Mutations in a minibinder modelled against an Empedobacter protein

The target was a carboxypeptidase-like regulatory domain-containing protein from an unclassified Empedobacter, and the sequence used may represent only one of its domains.

Target sequence: MNKKLYSLKKIFFLTALFGGTFLFAQTKVTGTVEDVNGPIDQATVNVKGTNITTTTDADGLYQLTLEPGKYEIIVSKIGEPTTTQTINVLDENEISLDFFLQSIRILILAKSF

The site examined lay mostly near the target's C-terminus, where a strand running through Phe99 and Phe100 led into a helix bearing Arg105, Ile106, Leu109, Ala110 and Ser112, followed by Phe113. The acidic Glu34 and Asp98 and the nonpolar Val36 lay in the same region. The binder was a helical protein of 81 residues.

Starting binder sequence: SMKARYFEIKRKEFNREQLEYIREFAEAQLEYLRRAEEFQERRIAKRPTEDRIEELEEIREDIYYAELMLEYVEDKLEELD

No experiment underlies the structures or outcomes described here; all are predictions. Each mutant was made from the running best and compared with it. The starting design, which first held that place, had no reliably modelled position on the target.

1. Arg35→Met, in the binder's second helix, was disfavored by the calculation. The mutation exchanged a long, positively charged side chain for a flexible, nonpolar one. Neither the starting design nor the mutant could be placed on the target with confidence, so no contacts were available to explain the difference. The starting design remained the running best.

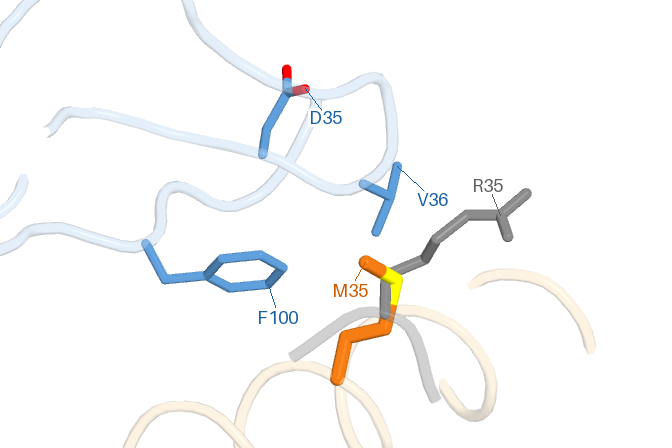
Binder mutation Arg35→Met near target Asp35, Val36 and Phe100, with the old side chain in gray, the new one in orange and target residues in blue. Each close-up shows one of several predicted models, with close polar atoms joined by dashes; the discussion ignores those that don't recur across predictions.

2. Ala36→Leu, at the next position along the helix, was strongly favored by the calculation. With alanine the binder had no dependable placement, whereas with leucine it settled onto the target, the new side chain lying against target Phe100. Leucine reaches well beyond the methyl group of alanine, and it probably supplied the nonpolar surface needed to cover that aromatic ring. This mutant became the running best.

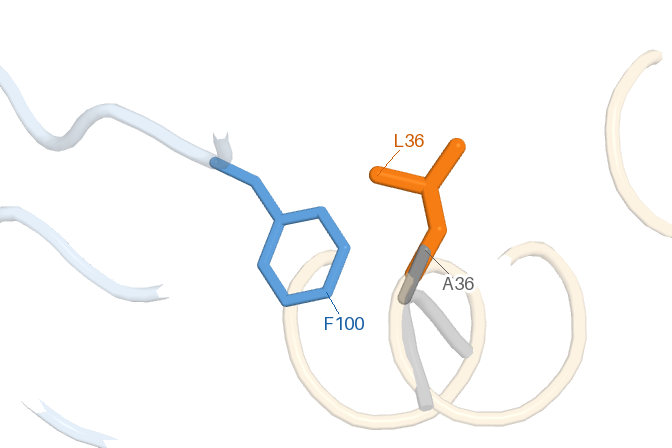
Binder mutation Ala36→Leu beside target Phe100.

3. The calculation heavily disfavored Phe39→Lys. One helical turn beyond Leu36, the binder's phenylalanine had rested against target Glu34, Asp98, Phe99 and Phe100; with lysine, the complex could no longer be modelled with confidence. A positive charge might seem well suited to the neighboring acids, but it apparently could not replace a broad, flat ring against the target's strands. Phe39 was retained.

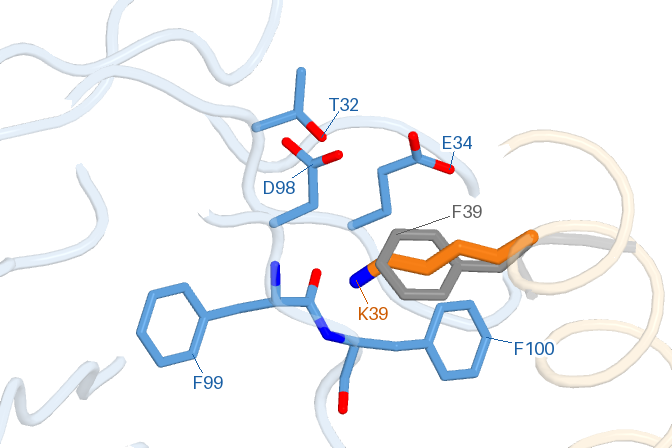
Binder mutation Phe39→Lys, overlaid on the earlier design's pose, with target Thr32, Glu34, Asp98, Phe99 and Phe100.

4. Arg42→Glu was also strongly disfavored. Binder Arg42, a further turn along the second helix, had formed a salt bridge with target Glu34, and the mutant had no well-defined binding position. Reversing the charge removed that pairing and would have set one carboxylate facing another, a likely reason for so large a setback. The arginine stayed.

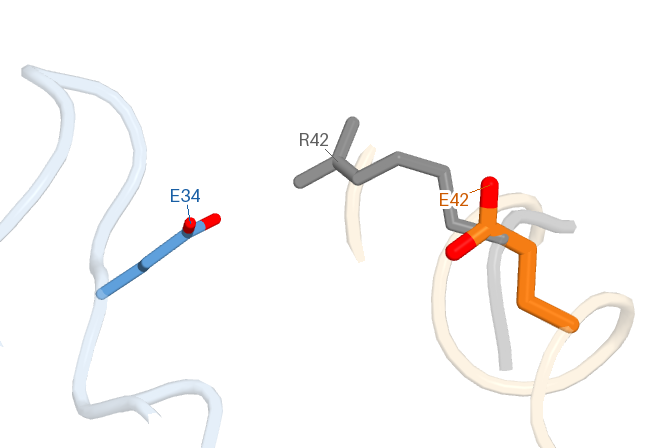
Binder mutation Arg42→Glu with target Glu34.

5. With Leu36→Val, the mutant was disfavored by the calculation. Valine still touched target Phe100, but the contacts shifted elsewhere. Binder Arg43 gained a salt bridge to target Asp98 as binder Lys46 lost its own, and binder Tyr21 came against target Leu109 and hydrogen-bonded to Ser112. These gains did not make the mutant competitive. Since both alanine and valine fared worse than leucine, the position seemed to need a longer reach toward Phe100, and Leu36 was kept.

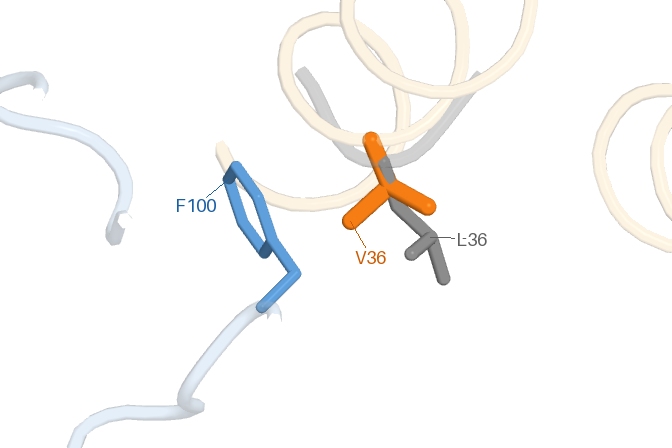
Binder mutation Leu36→Val beside target Phe100.

6. Tyr21→Ile, toward the beginning of the second helix, was favored by a wide margin. The tyrosine had only grazed target Leu109 and Ser112, while isoleucine packed against Ser112. In the binder's first helix, Arg5 also gained a hydrogen bond to the backbone of target Phe113. A compact, branched side chain may have let this end of the binder sit more snugly against the end of the target's helix than the long phenolic group had allowed. The new running best carried both Leu36 and Ile21.

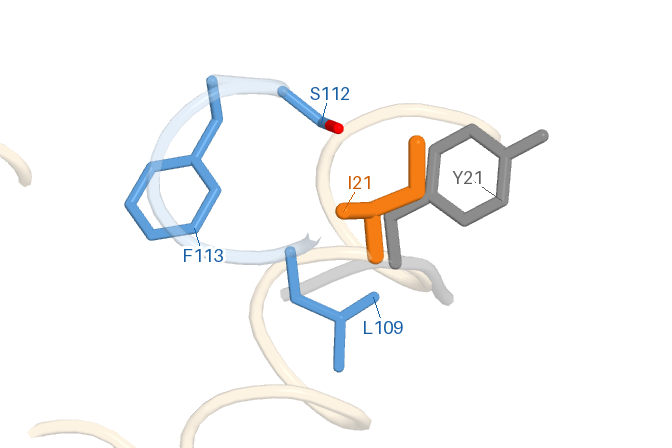
Binder mutation Tyr21→Ile with target Leu109, Ser112 and Phe113.

7. The calculation was essentially indifferent to Phe25→Tyr. Either ring, projecting from the binder's second helix, lay against target Ile106, Leu109, Ala110 and Phe113. Binder Gln29 gained contact with target Ile106, while the hydrogen bond from binder Arg5 to the Phe113 backbone disappeared. This nonpolar patch appeared to accept the added hydroxyl without profiting from it, and the running best kept Phe25.

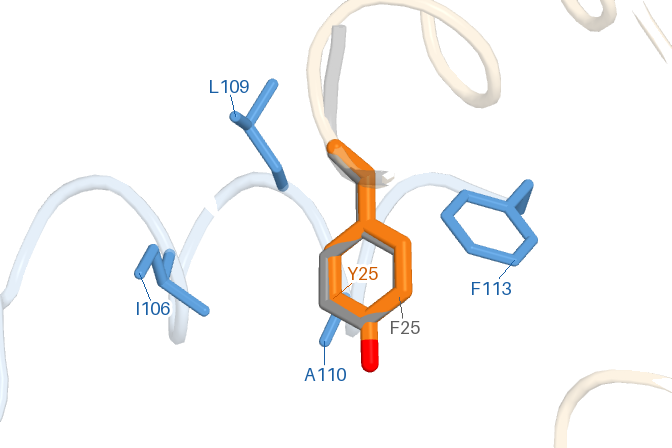
Binder mutation Phe25→Tyr with target Ile106, Leu109, Ala110 and Phe113.

8. Phe39→Asp was sharply disfavored by the calculation. The phenylalanine's contacts with target Glu34, Asp98, Phe99 and Phe100 gave way to a model with no trustworthy placement. Aspartate is short and would have brought a negative charge close to the target's acids. Because lysine had fared badly too, however, loss of the ring was a more economical explanation than the sign of the charge. The mutation was discarded.

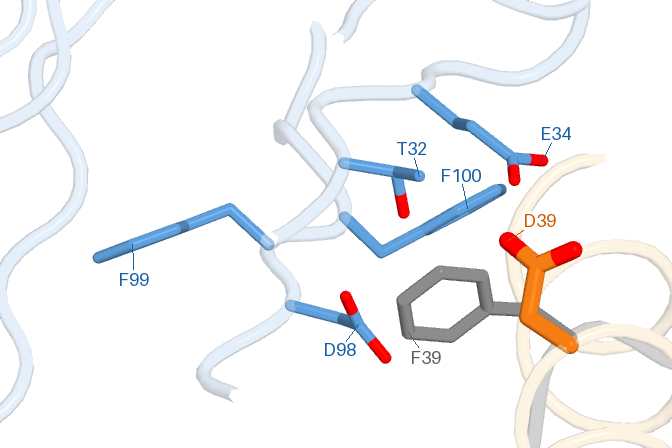
Binder mutation Phe39→Asp, overlaid on the earlier design's pose, with target Thr32, Glu34, Asp98, Phe99 and Phe100.

9. Gln29→Met was neither favored nor disfavored to any clear degree. The glutamine, midway along the second helix, had made only glancing contact with target Gln102 and Ile106; methionine packed against Ile106, as suits a nonpolar side chain. Binder Glu31 also reached target Val36. Against this, binder Tyr32 lost contact with Val36, Arg43 ceased to pack against Asp98, and Arg5 lost its hydrogen bond to the Phe113 backbone. The gains and losses may simply have cancelled, and Gln29 remained.

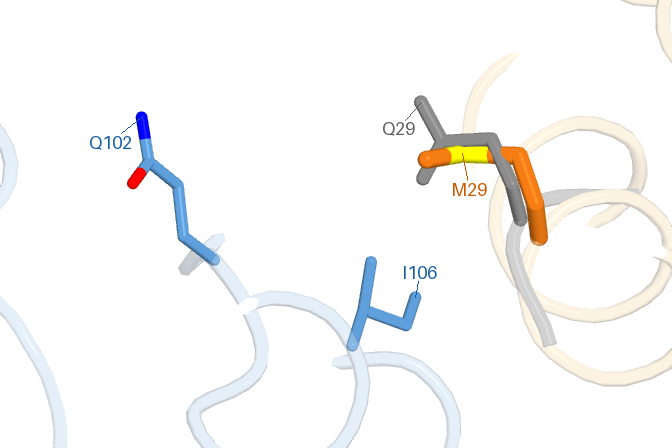
Binder mutation Gln29→Met with target Gln102 and Ile106.

10. The calculation disfavored Phe39→Tyr. The tyrosine stayed against target Glu34 and Phe100 and added a hydrogen bond to Thr32, but it lacked phenylalanine's contacts with Asp98 and Phe99. Elsewhere, binder Arg52 gained a salt bridge to Asp98, while Glu24 no longer packed against target Arg105 and Arg5 lost its bond to the Phe113 backbone. Keeping an aromatic ring thus preserved a defined complex, although accommodating the hydroxyl may have drawn the ring from its better position. Phenylalanine was retained.

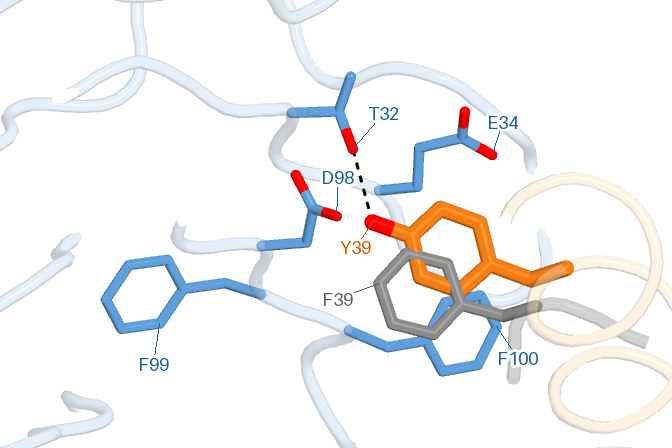
Binder mutation Phe39→Tyr with target Thr32, Glu34, Asp98, Phe99 and Phe100.

11. Arg43→His was disfavored as well. Late in the binder's second helix, the arginine had lain against target Asp98 and formed a salt bridge with it. Histidine stayed in contact but made a hydrogen bond instead. Its shorter, more rigid side chain may have met the carboxylate less comfortably, though the contacts alone did not establish the cause. The running best was unchanged.

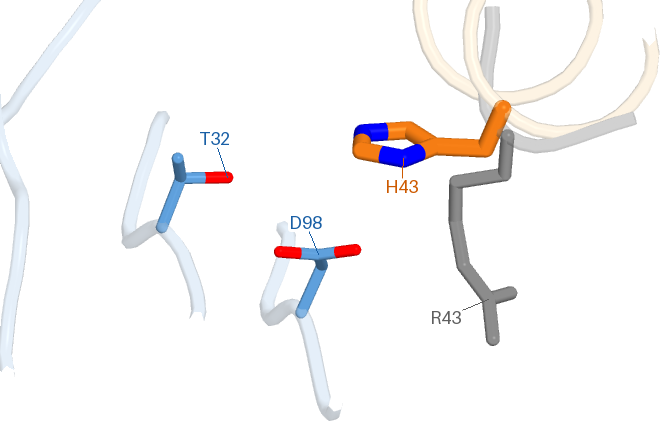
Binder mutation Arg43→His with target Thr32 and Asp98.

12. Phe39→Leu was strongly disfavored by the calculation. Whereas phenylalanine had spanned target Glu34, Asp98, Phe99 and Phe100, leucine left the binder without a reliable position. Because leucine is uncharged and hydrophobic, the result suggested that nonpolar character alone was insufficient. Only the aromatic residues had sustained a defined complex here, pointing to a need for the size and flatness of a ring. Phe39 again stayed.

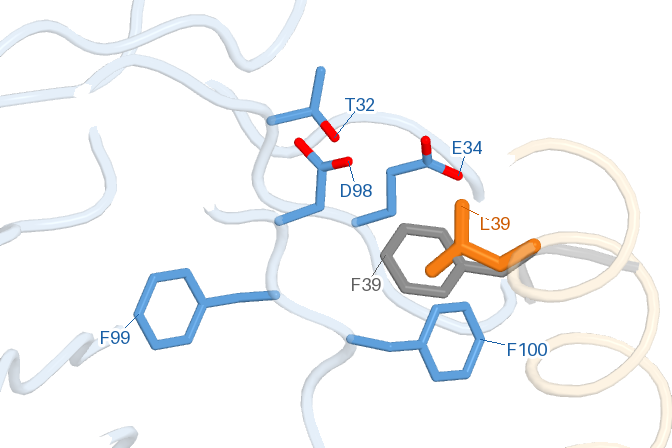
Binder mutation Phe39→Leu, overlaid on the earlier design's pose, with target Thr32, Glu34, Asp98, Phe99 and Phe100.

13. Arg43→Gln was favored by the calculation. The salt bridge to target Asp98 was replaced by a hydrogen bond, and packing against that residue persisted. A positive charge was therefore dispensable at this position, perhaps because binder Lys46 could also pair with Asp98. Histidine had made the same kinds of contact with the opposite outcome, so the contacts did not explain the gain; a flexible amide may simply have fitted better. Gln43 joined Leu36 and Ile21 in the running best.

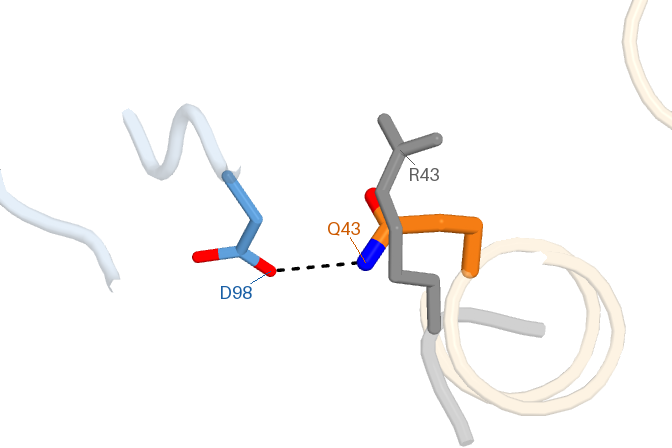
Binder mutation Arg43→Gln beside target Asp98.

14. The mutant carrying Arg35→Leu was disfavored. Binder Arg35 had packed against target Val36 and Phe100, and leucine did likewise, leaving no change in contacts to account for the result. Methionine had also been disfavored here, in the starting design. Arginine may suit an interface edge because its aliphatic stem can cover nonpolar residues while its charged tip remains in water. It was kept.

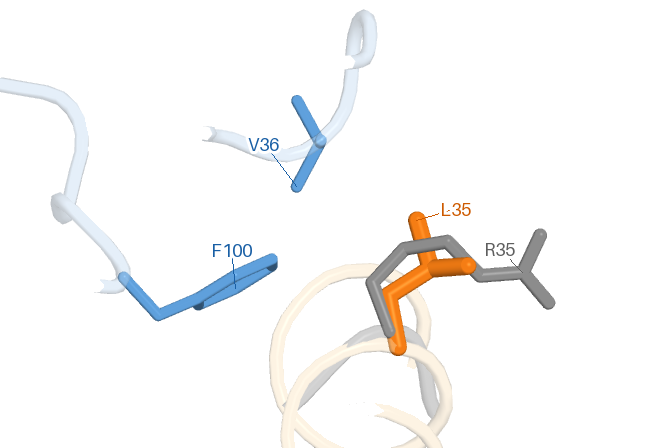
Binder mutation Arg35→Leu with target Val36 and Phe100.

15. The calculation disfavored Arg5→Trp, in the binder's first helix. In the running best, the arginine lay against target Ala110 and Phe113 and donated a hydrogen bond to the backbone of Ala110. Tryptophan preserved the packing but not the bond, and binder Gln29 gained contact with target Ile106. Backbone carbonyls at the end of a helix often lack partners, and arginine was probably better able to reach one than a bulky indole. Arg5 was retained.

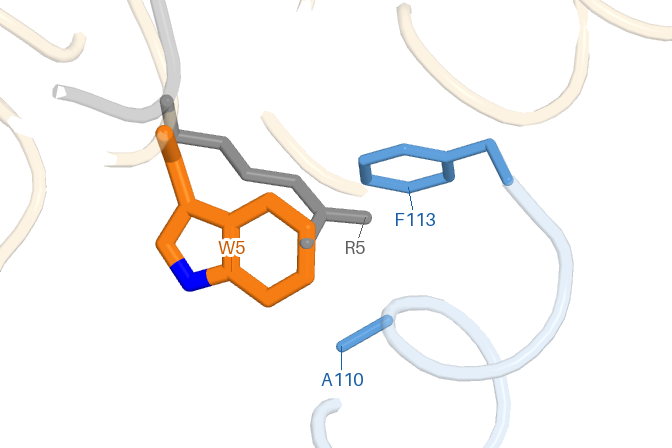
Binder mutation Arg5→Trp with target Ala110 and Phe113.

16. Ile21→Met was disfavored by the calculation. Both side chains rested against target Ser112, so the contacts offered no direct explanation. Isoleucine had now outperformed both tyrosine and methionine, consistent with a preference for a compact, branched residue over a longer one. The running best kept Ile21.

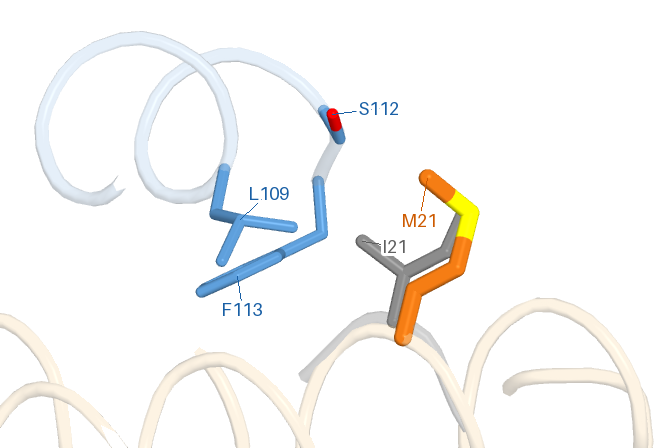
Binder mutation Ile21→Met with target Leu109, Ser112 and Phe113.

17. Arg42→Trp was heavily disfavored. The salt bridge to target Glu34 vanished, tryptophan found no persistent contact with the target, and binder Phe39 also lost its contact with Glu34. New hydrogen bonds, from binder Gln29 to target Gln102 and from binder Arg35 to the backbone of target Val36, did not compensate. An acidic and a neutral replacement had each caused a large setback, which implicated the lost ion pair itself. The mutation was not carried forward.

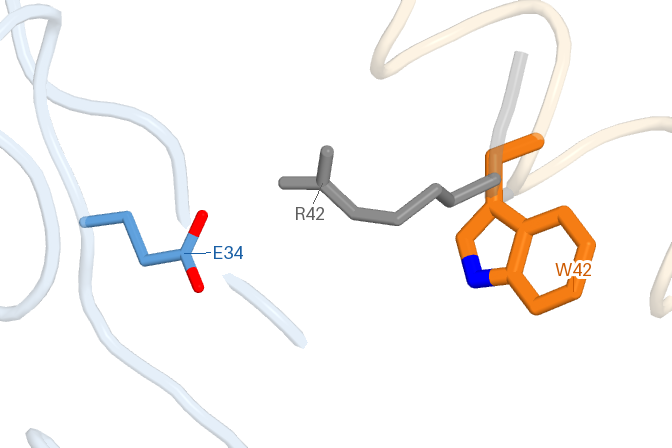
Binder mutation Arg42→Trp with target Glu34.

The best design overall was that of mutant 13, which combined Tyr21→Ile, Ala36→Leu and Arg43→Gln. The calculation favored it strongly over the starting design and predicted its interface with confidence.

Final binder sequence: SMKARYFEIKRKEFNREQLEIIREFAEAQLEYLRRLEEFQERQIAKRPTEDRIEELEEIREDIYYAELMLEYVEDKLEELD

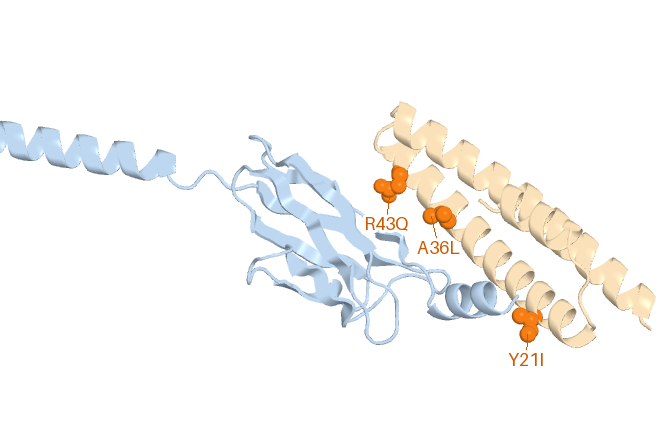
The final complex, with the target in pale blue, the binder in pale orange and the side chains that differ from the start as orange spheres.

Taken together, the predictions favored a binder whose second helix bridged the target's strands and its C-terminal helix. On the strands, they favored phenylalanine at binder position 39, the reach of leucine at 36 to cover target Phe100, and arginine at 42 to pair with target Glu34. Target Asp98 was best served by glutamine at 43, alongside a salt bridge from binder Lys46, and arginine was preferred at 35, against target Val36 and Phe100.

Along the target's helix, the predictions favored isoleucine at binder position 21 against Ser112 and arginine at 5 to reach the backbone. Either aromatic residue tried at 25 suited the patch around target Ile106, Leu109, Ala110 and Phe113, and position 29 accepted glutamine or methionine. Binder Ile9, Ile22, Glu24, Ala28 and Tyr32 also contributed to the modelled interface, Glu24 through a salt bridge with target Arg105, but their requirements were not tested.

The changes to avoid, according to the calculation, were above all removal of the ring at 39 or the positive charge at 42. Smaller residues at 36, longer ones at 21, tyrosine at 39, histidine at 43 and hydrophobic replacements for Arg5 or Arg35 were also disfavored.